Scientist: The target is an Fe2OG dioxygenase domain-containing protein from unclassified Caudoviricetes.

Target sequence: MPKALREVLWALAPDIERCPLGEVCVNRYEPGTGMPEHIDRAYYRHNMVIALNDDGDGIEISGVFHQDRPGEGVVFPIKSEPHGVPPVSKRRYVLIYLYN

Starting minibinder: RRRRRIDRRSAFGGRRRVRFFDDDDDEEFVDAALLQRMLKKLKELLKKLKKSRKGPRSFADFLRFLRKVLERLFDLAGMSDDDVFVFRR

Predicted structure:
């Protein structure tokens, strides 16, 4: 059963030229929670974040707030981009794609 | 970037990764009937999405249904706020 979900998430992933997909994660944020600003571990090249909500929440990358947009992802280099999630107003689900 | 949450901590804020889909099938884990139907529908919607290049609205509709699938999965799994699903090759 969870294998079918993995197949869907993997097949949904956008392509990044010369950067094969390495990992997919799903994050859940409860209302009032977020993620402190940080830099990820550096063995992937790109992070693509696709929010499944459009409640006015978003992700902050290098001091710039990127509001969740239906059908859009946010891509950034993992190694040097500090990012965090301000406390969310409603339960938020996010797809995270990590590319080599 | 993303959050993989099986560690009790990470360098900057505690990072946990639940090994949900990398282990054996967790058959005890899920009420199979309802979730099976939702996953089958999800696969059908993905096929339609790939054939139809209807733009952001069709993708957004797919993502809304995907969110409902995830909500059900998290509910059936009894997972906490720290839970993160990680899928690897």
């Amino acid at each position: 059963m969870p294998k079918a979900l993995r197949e869907v998430l993997w097949a949904l992933a956008p392509d990044i030229e010369r950067c094969p997909l390495g990992e997919v994660c799903v994050n859940r944020y409860e209302p009032g929670t977020g993620m402190p600003e940080h830099i990820d571990r550096a063995y992937y090249r790109h992070n693509m974040v696709i929010a499944l909500n459009d409640d006015g929440d978003g992700i902050e990358i290098s001091g710039v707030f990127h509001q969740d947009r239906p059908g859009e992802g946010v891509v950034f280099p993992i190694k040097s981009e500090p990012h965090g999630v301000p406390p969310v107003s409603k339960r938020r689900y996010v797809l995270i794609y990590l590319y080599n | 970037r993303r959050r993989r949450r099986i560690d009790r901590r990470s360098a900057f804020g505690g990072r946990r990764r639940v090994r949900f889909f990398d282990d054996d099938d967790d058959e005890e884990f899920v009420d199979a009937a309802l979730l099976q139907r939702m996953l089958k529908k999800l696969k059908e919607l993905l096929k339609k999405l790939k054939k139809s290049r209807k733009g952001p609205r069709s993708f957004a509709d797919f993502l809304r249904f995907l969110r409902k699938v995830l909500e059900r999965l998290f509910d059936l799994a009894g997972m906490s706020d720290d839970d993160v699903f990680v899928f690897r090759r």

Colleague: Every structure and effect on binding here is computed from a model of the interface, not measured.

Scientist: Would you expect F62I/L70N/F74M to destabilise the complex?

Colleague: Yes, it is predicted to be greatly destabilised, with no reliable pose. All three sit in the binder's second helix: F62 lies against target L12, L70 against L5, V26 and Y93, and F74 against V26, R28 and Y93. Removing two aromatic rings and putting polar asparagine on this largely greasy surface probably spoils the packing.

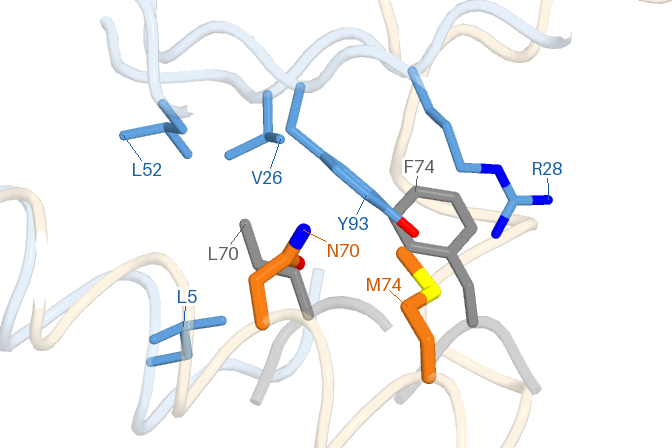
L70N and F74M near target L5, V26, R28 and Y93, with old side chains gray, new ones orange and target residues blue. The close-ups each come from a single predicted structure, whose polar contacts are dashed; some don't hold up in repeat predictions, and the text doesn't count them.

Scientist: Is R3Q/R17W/L46P an upgrade?

Colleague: No, a predicted downgrade, with an uncertain pose. Binder R3 has no lasting contact, but tryptophan cannot replace R17's salt bridge to target E23. Proline may also disrupt the first helix, where L46 meets target V8 and L12.

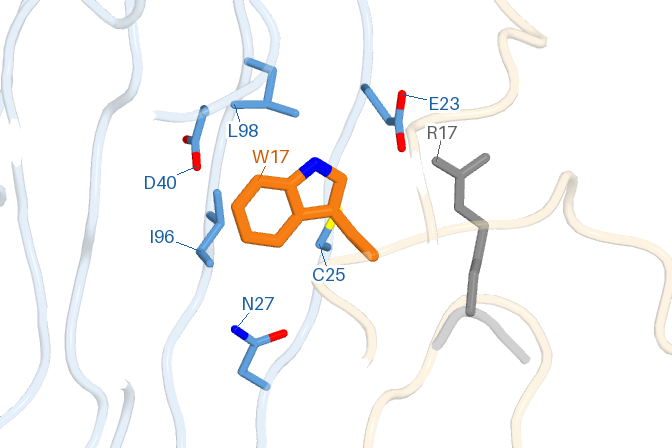
R17W near target E23, C25 and N27, with the variant overlaid on the earlier pose.

Scientist: Would F12Q/S80H strengthen the binder's grip?

Colleague: Yes, modelled binding strengthens, making this the baseline. Both are loop positions. F12 only grazes target H38 and I39, and Q12 grazes P36. H80 keeps the backbone hydrogen bond to target R28, while binder R15 gains contact with M35. These small changes don't clearly explain the gain.

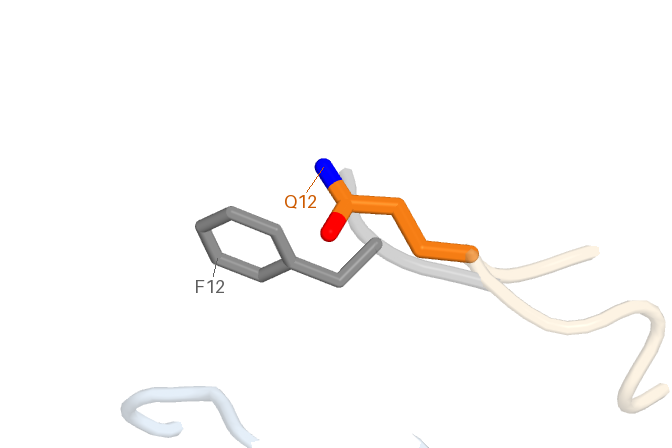
F12Q, with the old binder overlaid on the new pose and no target residue close enough to draw.

Scientist: Would L34R/L46F/A60R be a stronger or weaker candidate?

Colleague: Neither; it is predicted to be equivalent, so the baseline stays. Binder position 34 remains off the interface. The larger F46 adds target A11 to its V8 and L12 contacts, but R60 only brushes target P70, where alanine sat snugly. Gains and losses may cancel.

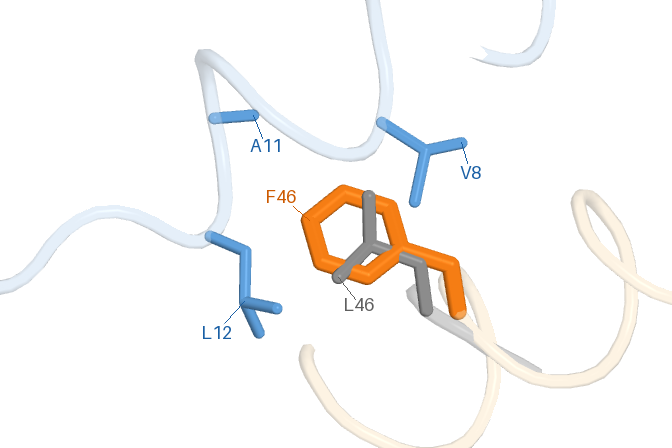
L46F beside target V8, A11 and L12.

Scientist: Would you expect G13N/M79Y to destabilise the complex?

Colleague: No, predicted stability stays about the same, and neither mutation is kept. Binder loop position 13 makes no stable contact either way. Position 79 bonds to target R28 through its backbone, which tyrosine can do as readily as methionine.

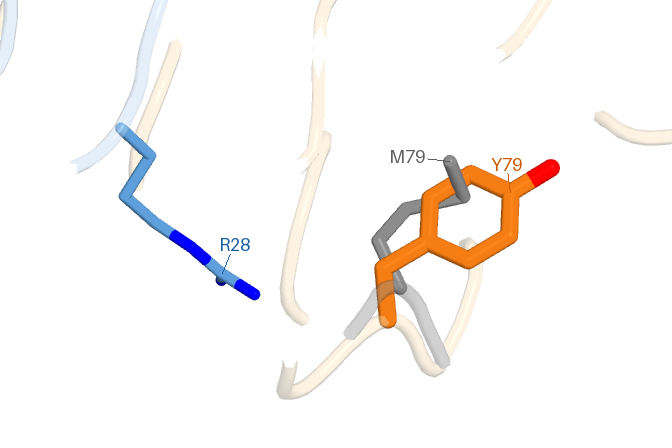
M79Y beside target R28.

Scientist: Is G13P/R53G/F85I an upgrade?

Colleague: Yes, a predicted upgrade, and the new baseline. Unlike glycine, P13 rests against target M35, P36 and H38, and it may stiffen its loop. Binder position 53 stays out of contact. I85, a good strand former, preserves the second strand's backbone pairing with target V26. Binder L66 and L70 lose some packing, and no single mutation can be credited.

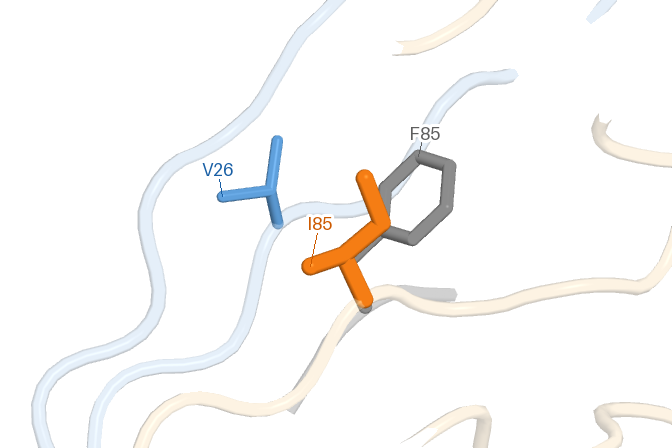
F85I beside target V26.

Scientist: Would A11R/D82N/F87L strengthen the grip?

Colleague: No, the modelled grip weakens sharply. In the binder's loops, R11 loses alanine's glancing contacts around target H38, while N82 gains hydrogen bonds to E30, T33 and G34. In the second strand, L87 keeps the backbone pairing with target V24 and touches L5 and R6, but no longer reaches L9 as phenylalanine does.

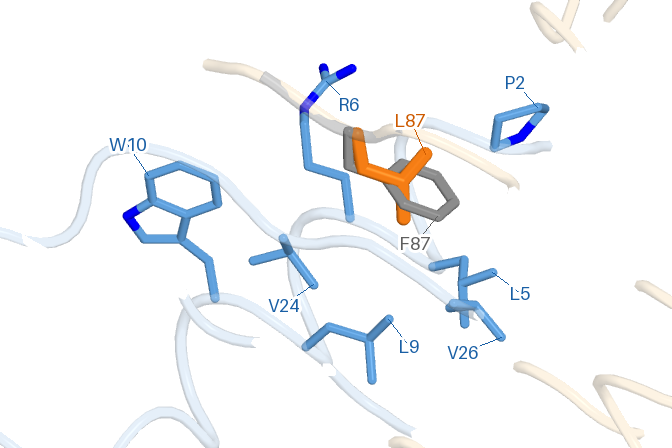
F87L among target L5, R6, L9 and V24.

Scientist: Would A11R/D82N alone be stronger or weaker?

Colleague: Weaker than the baseline, the predictions say, so it is dropped. N82 again bonds to target E30 and T33, and R11 finds no steady partner, while binder R15 loses its hold on R28, Y29 and M35. The decline is smaller with F87 retained, suggesting that leucine is costly in this setting.

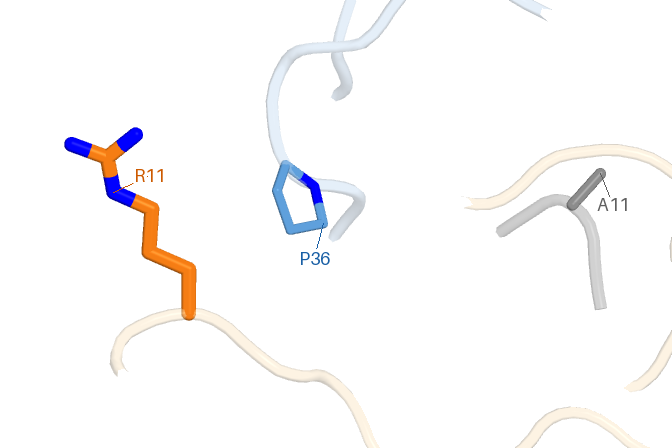
A11R near target P36, with the old binder overlaid on the new pose.

Scientist: Would you expect P13L/L39P/V84L to destabilise the complex?

Colleague: Yes, severely in the prediction, leaving no dependable pose. Binder L39 covers target M1 and L5 from the first helix, which proline could kink. The candidate also replaces P13, against target M35, P36 and H38, and strand-favoring V84, against C25 and N27, so the cause may be shared.

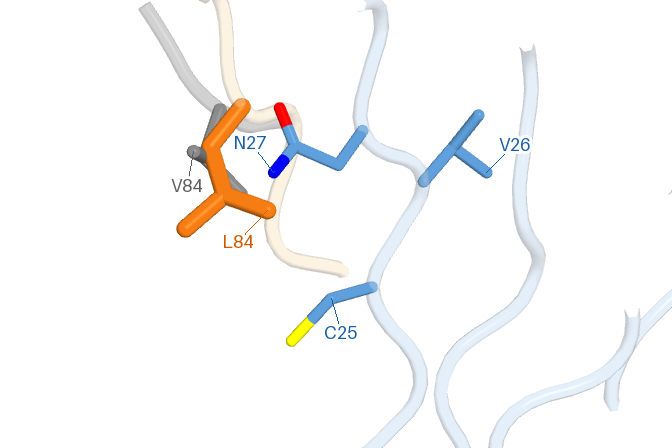
V84L beside target C25, V26 and N27.

Scientist: Is R17T/V86H an upgrade?

Colleague: No, a large predicted downgrade. Short, neutral threonine loses the first strand's salt bridge to target E23. In the second strand, where valine makes only light contact, H86 hydrogen-bonds to E23 and lies against C25. That apparently fails to compensate, and the binder's Q12, P13 and R15 lose contacts too.

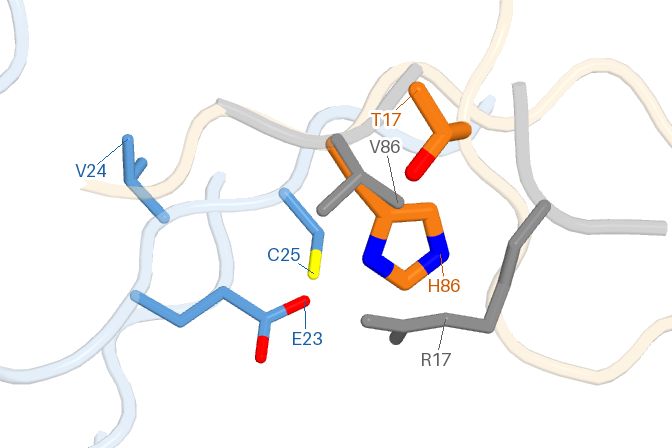
V86H and R17T near target E23, V24 and C25.

Scientist: Would F62M/L66E/E71K strengthen the grip?

Colleague: No, predicted binding is far weaker, and the pose is unresolved. In the second helix, L66E puts a charge against target L9 and L52, where burying it is probably expensive. F62M also removes the ring against target L12, and E71K reverses a charge beside Y93.

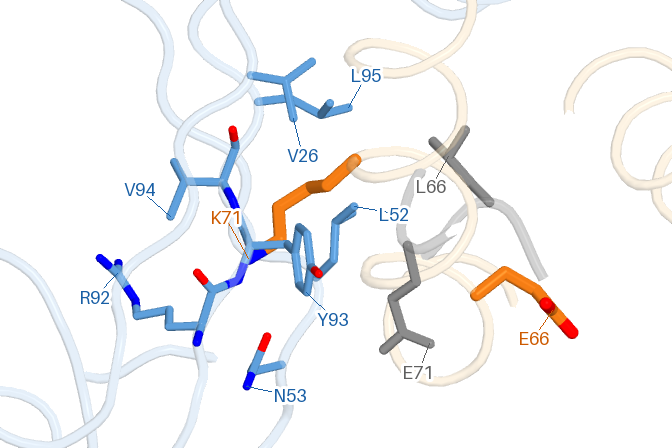
E71K and L66E near target L52, Y93 and L95, with the variant overlaid on the earlier pose.

Scientist: Would A11R/D81G/D83W be stronger or weaker?

Colleague: Stronger by prediction, and it becomes the baseline. Binder D81 sits near target E30, a like charge. Glycine removes that likely repulsion and makes backbone hydrogen bonds to R28 and E30. Where D83 has no firm contact, W83 pairs its backbone with target R28, extending the strand pairing. R11 still lacks a partner, so it may just be a passenger.

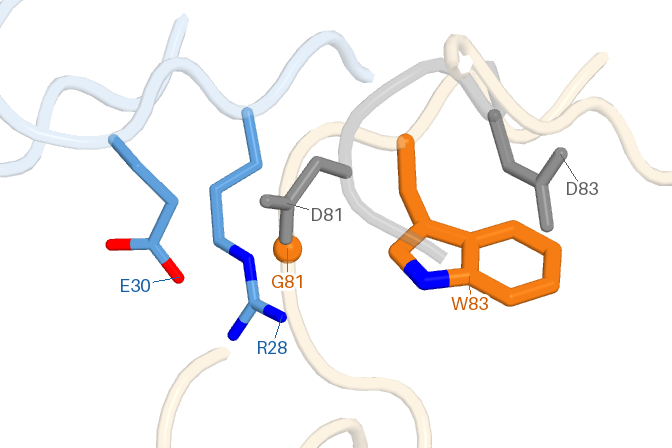
D81G and D83W beside target R28 and E30.

Scientist: Would you expect R4Y/D22E/F59L to destabilise the complex?

Colleague: No, computed stability is roughly unchanged, and so is the baseline. In the binder's loops, position 4 stays clear of the target and either acid at 22 just skims R6. In the second helix, L59 keeps target G71 but loses L12, so that contact may be dispensable.

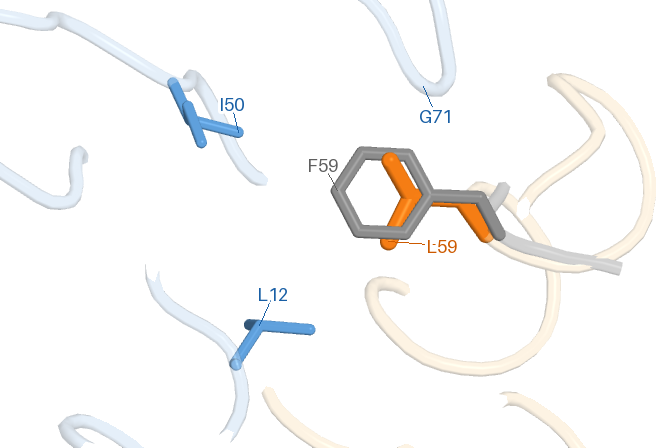
F59L near target L12, I50 and G71.

Scientist: Is D26W/L63Q/D82E an upgrade?

Colleague: No, a steep predicted downgrade, without a trustworthy pose. Binder L63, in the second helix, nestles against target I50 and L52, a poor setting for polar glutamine. The longer E82 might also disturb D82's hydrogen bonds to target E30 and T33. Loop residue D26 hardly reaches target K3, so tryptophan's effect there is unclear.

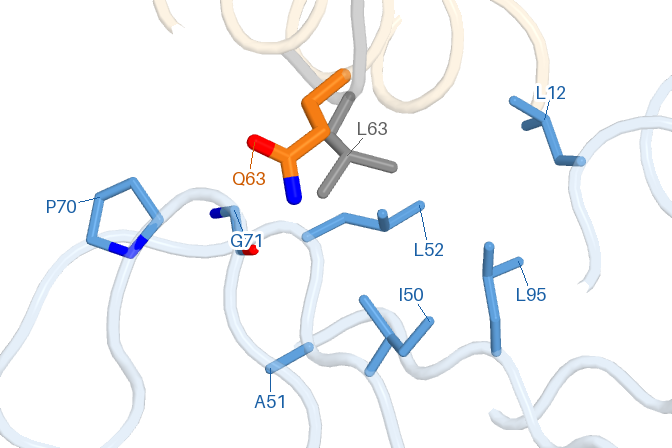
L63Q near target I50, L52 and P70.

Scientist: Would V30I/L39S/K50R strengthen the grip?

Colleague: No, the modelled grip is much weaker and the pose moves. Small, polar S39 gives up leucine's packing on target M1 and only brushes A4, plausibly loosening the first helix. I30 loses a faint contact with M1, and R50 lacks lysine's hydrogen bond to the target's A11 backbone.

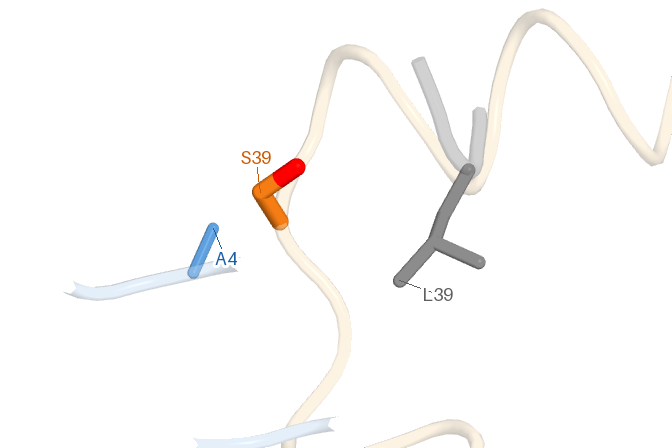
L39S near target A4, with the old binder overlaid on the new pose.

Scientist: Would L46F/V84T/F87L be stronger or weaker?

Colleague: Stronger, the model suggests, so it becomes the baseline. F46 again spans target V8, A11 and L12. T84 keeps valine's branched shape but trades packing on target C25 and N27 for a hydrogen bond to N27. The pose shifts, and L87 exchanges target P2, L5 and R6 for M1, W10 and V24, keeping L9 and the backbone pairing. That new seating may explain why leucine is tolerated now.

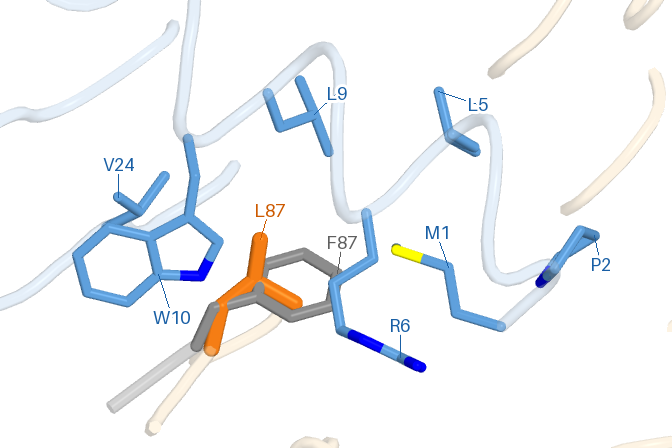
F87L among target M1, L9, W10 and V24.

Scientist: Would you expect A32S/K50R/D82N to destabilise the complex?

Colleague: No, predicted stability holds about level, and the baseline stands. Binder positions 32 and 50 have no persistent contact before or after. N82 reproduces aspartate's hydrogen bonds to target T33 and the E30 backbone, so the charge seems unnecessary here.

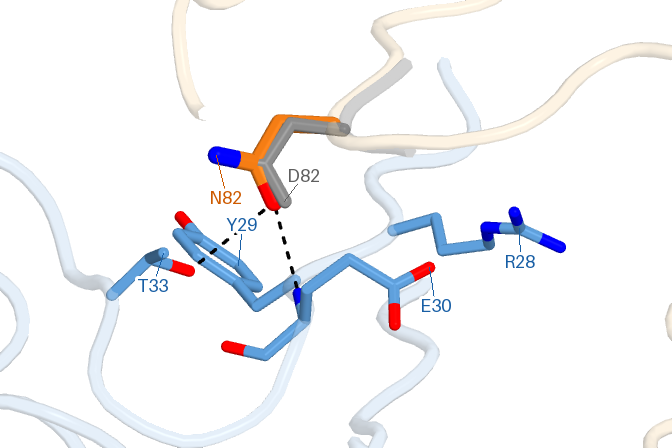
D82N beside target E30 and T33.

Scientist: Which design is best overall?

Colleague: The L46F/V84T/F87L candidate, which also carries F12Q/S80H, G13P/R53G/F85I and A11R/D81G/D83W. It has a confidently modelled interface and is predicted to bind far better than the start.

Its sequence is: RRRRRIDRRSRQPGRRRVRFFDDDDDEEFVDAALLQRMLKKLKELFKKLKKSGKGPRSFADFLRFLRKVLERLFDLAGMHGDWTIVLRR

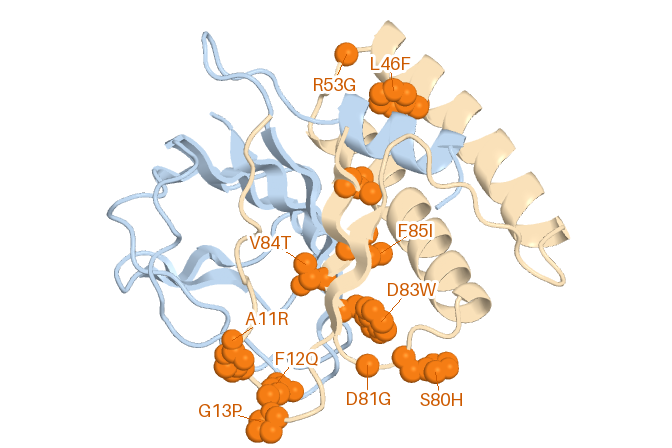
The final complex, with the target pale blue, the binder pale orange and side chains that differ from the start as orange spheres.

Scientist: What does this target want from a binder?

Colleague: The predictions favor hydrophobic side chains on both binder helices. L39, L42 and F46 cover the target's N-terminal stretch from P2 to L12, while F62, L63, L66, L70 and F74 cover a surface including L5, L9, L12, I50, L52 and Y93. At its edge, acidic binder E71 pairs with target R91.

They also favor a strand at binder positions 83 to 87, pairing with the backbone of target R28, V26 and V24, with threonine at 84 bonding to N27 and a hydrophobic residue at 87 reaching L9. Just before it, glycine suits 81, and aspartate or asparagine at 82 bonds to target T33.

They disfavor proline within the first helix, polar replacements at 39, 63, 66 or 70, and probably an acid at 81 facing target E30. Both candidates replacing binder R17 also fare worse. These mutations all come in groups, so each preference is an inference.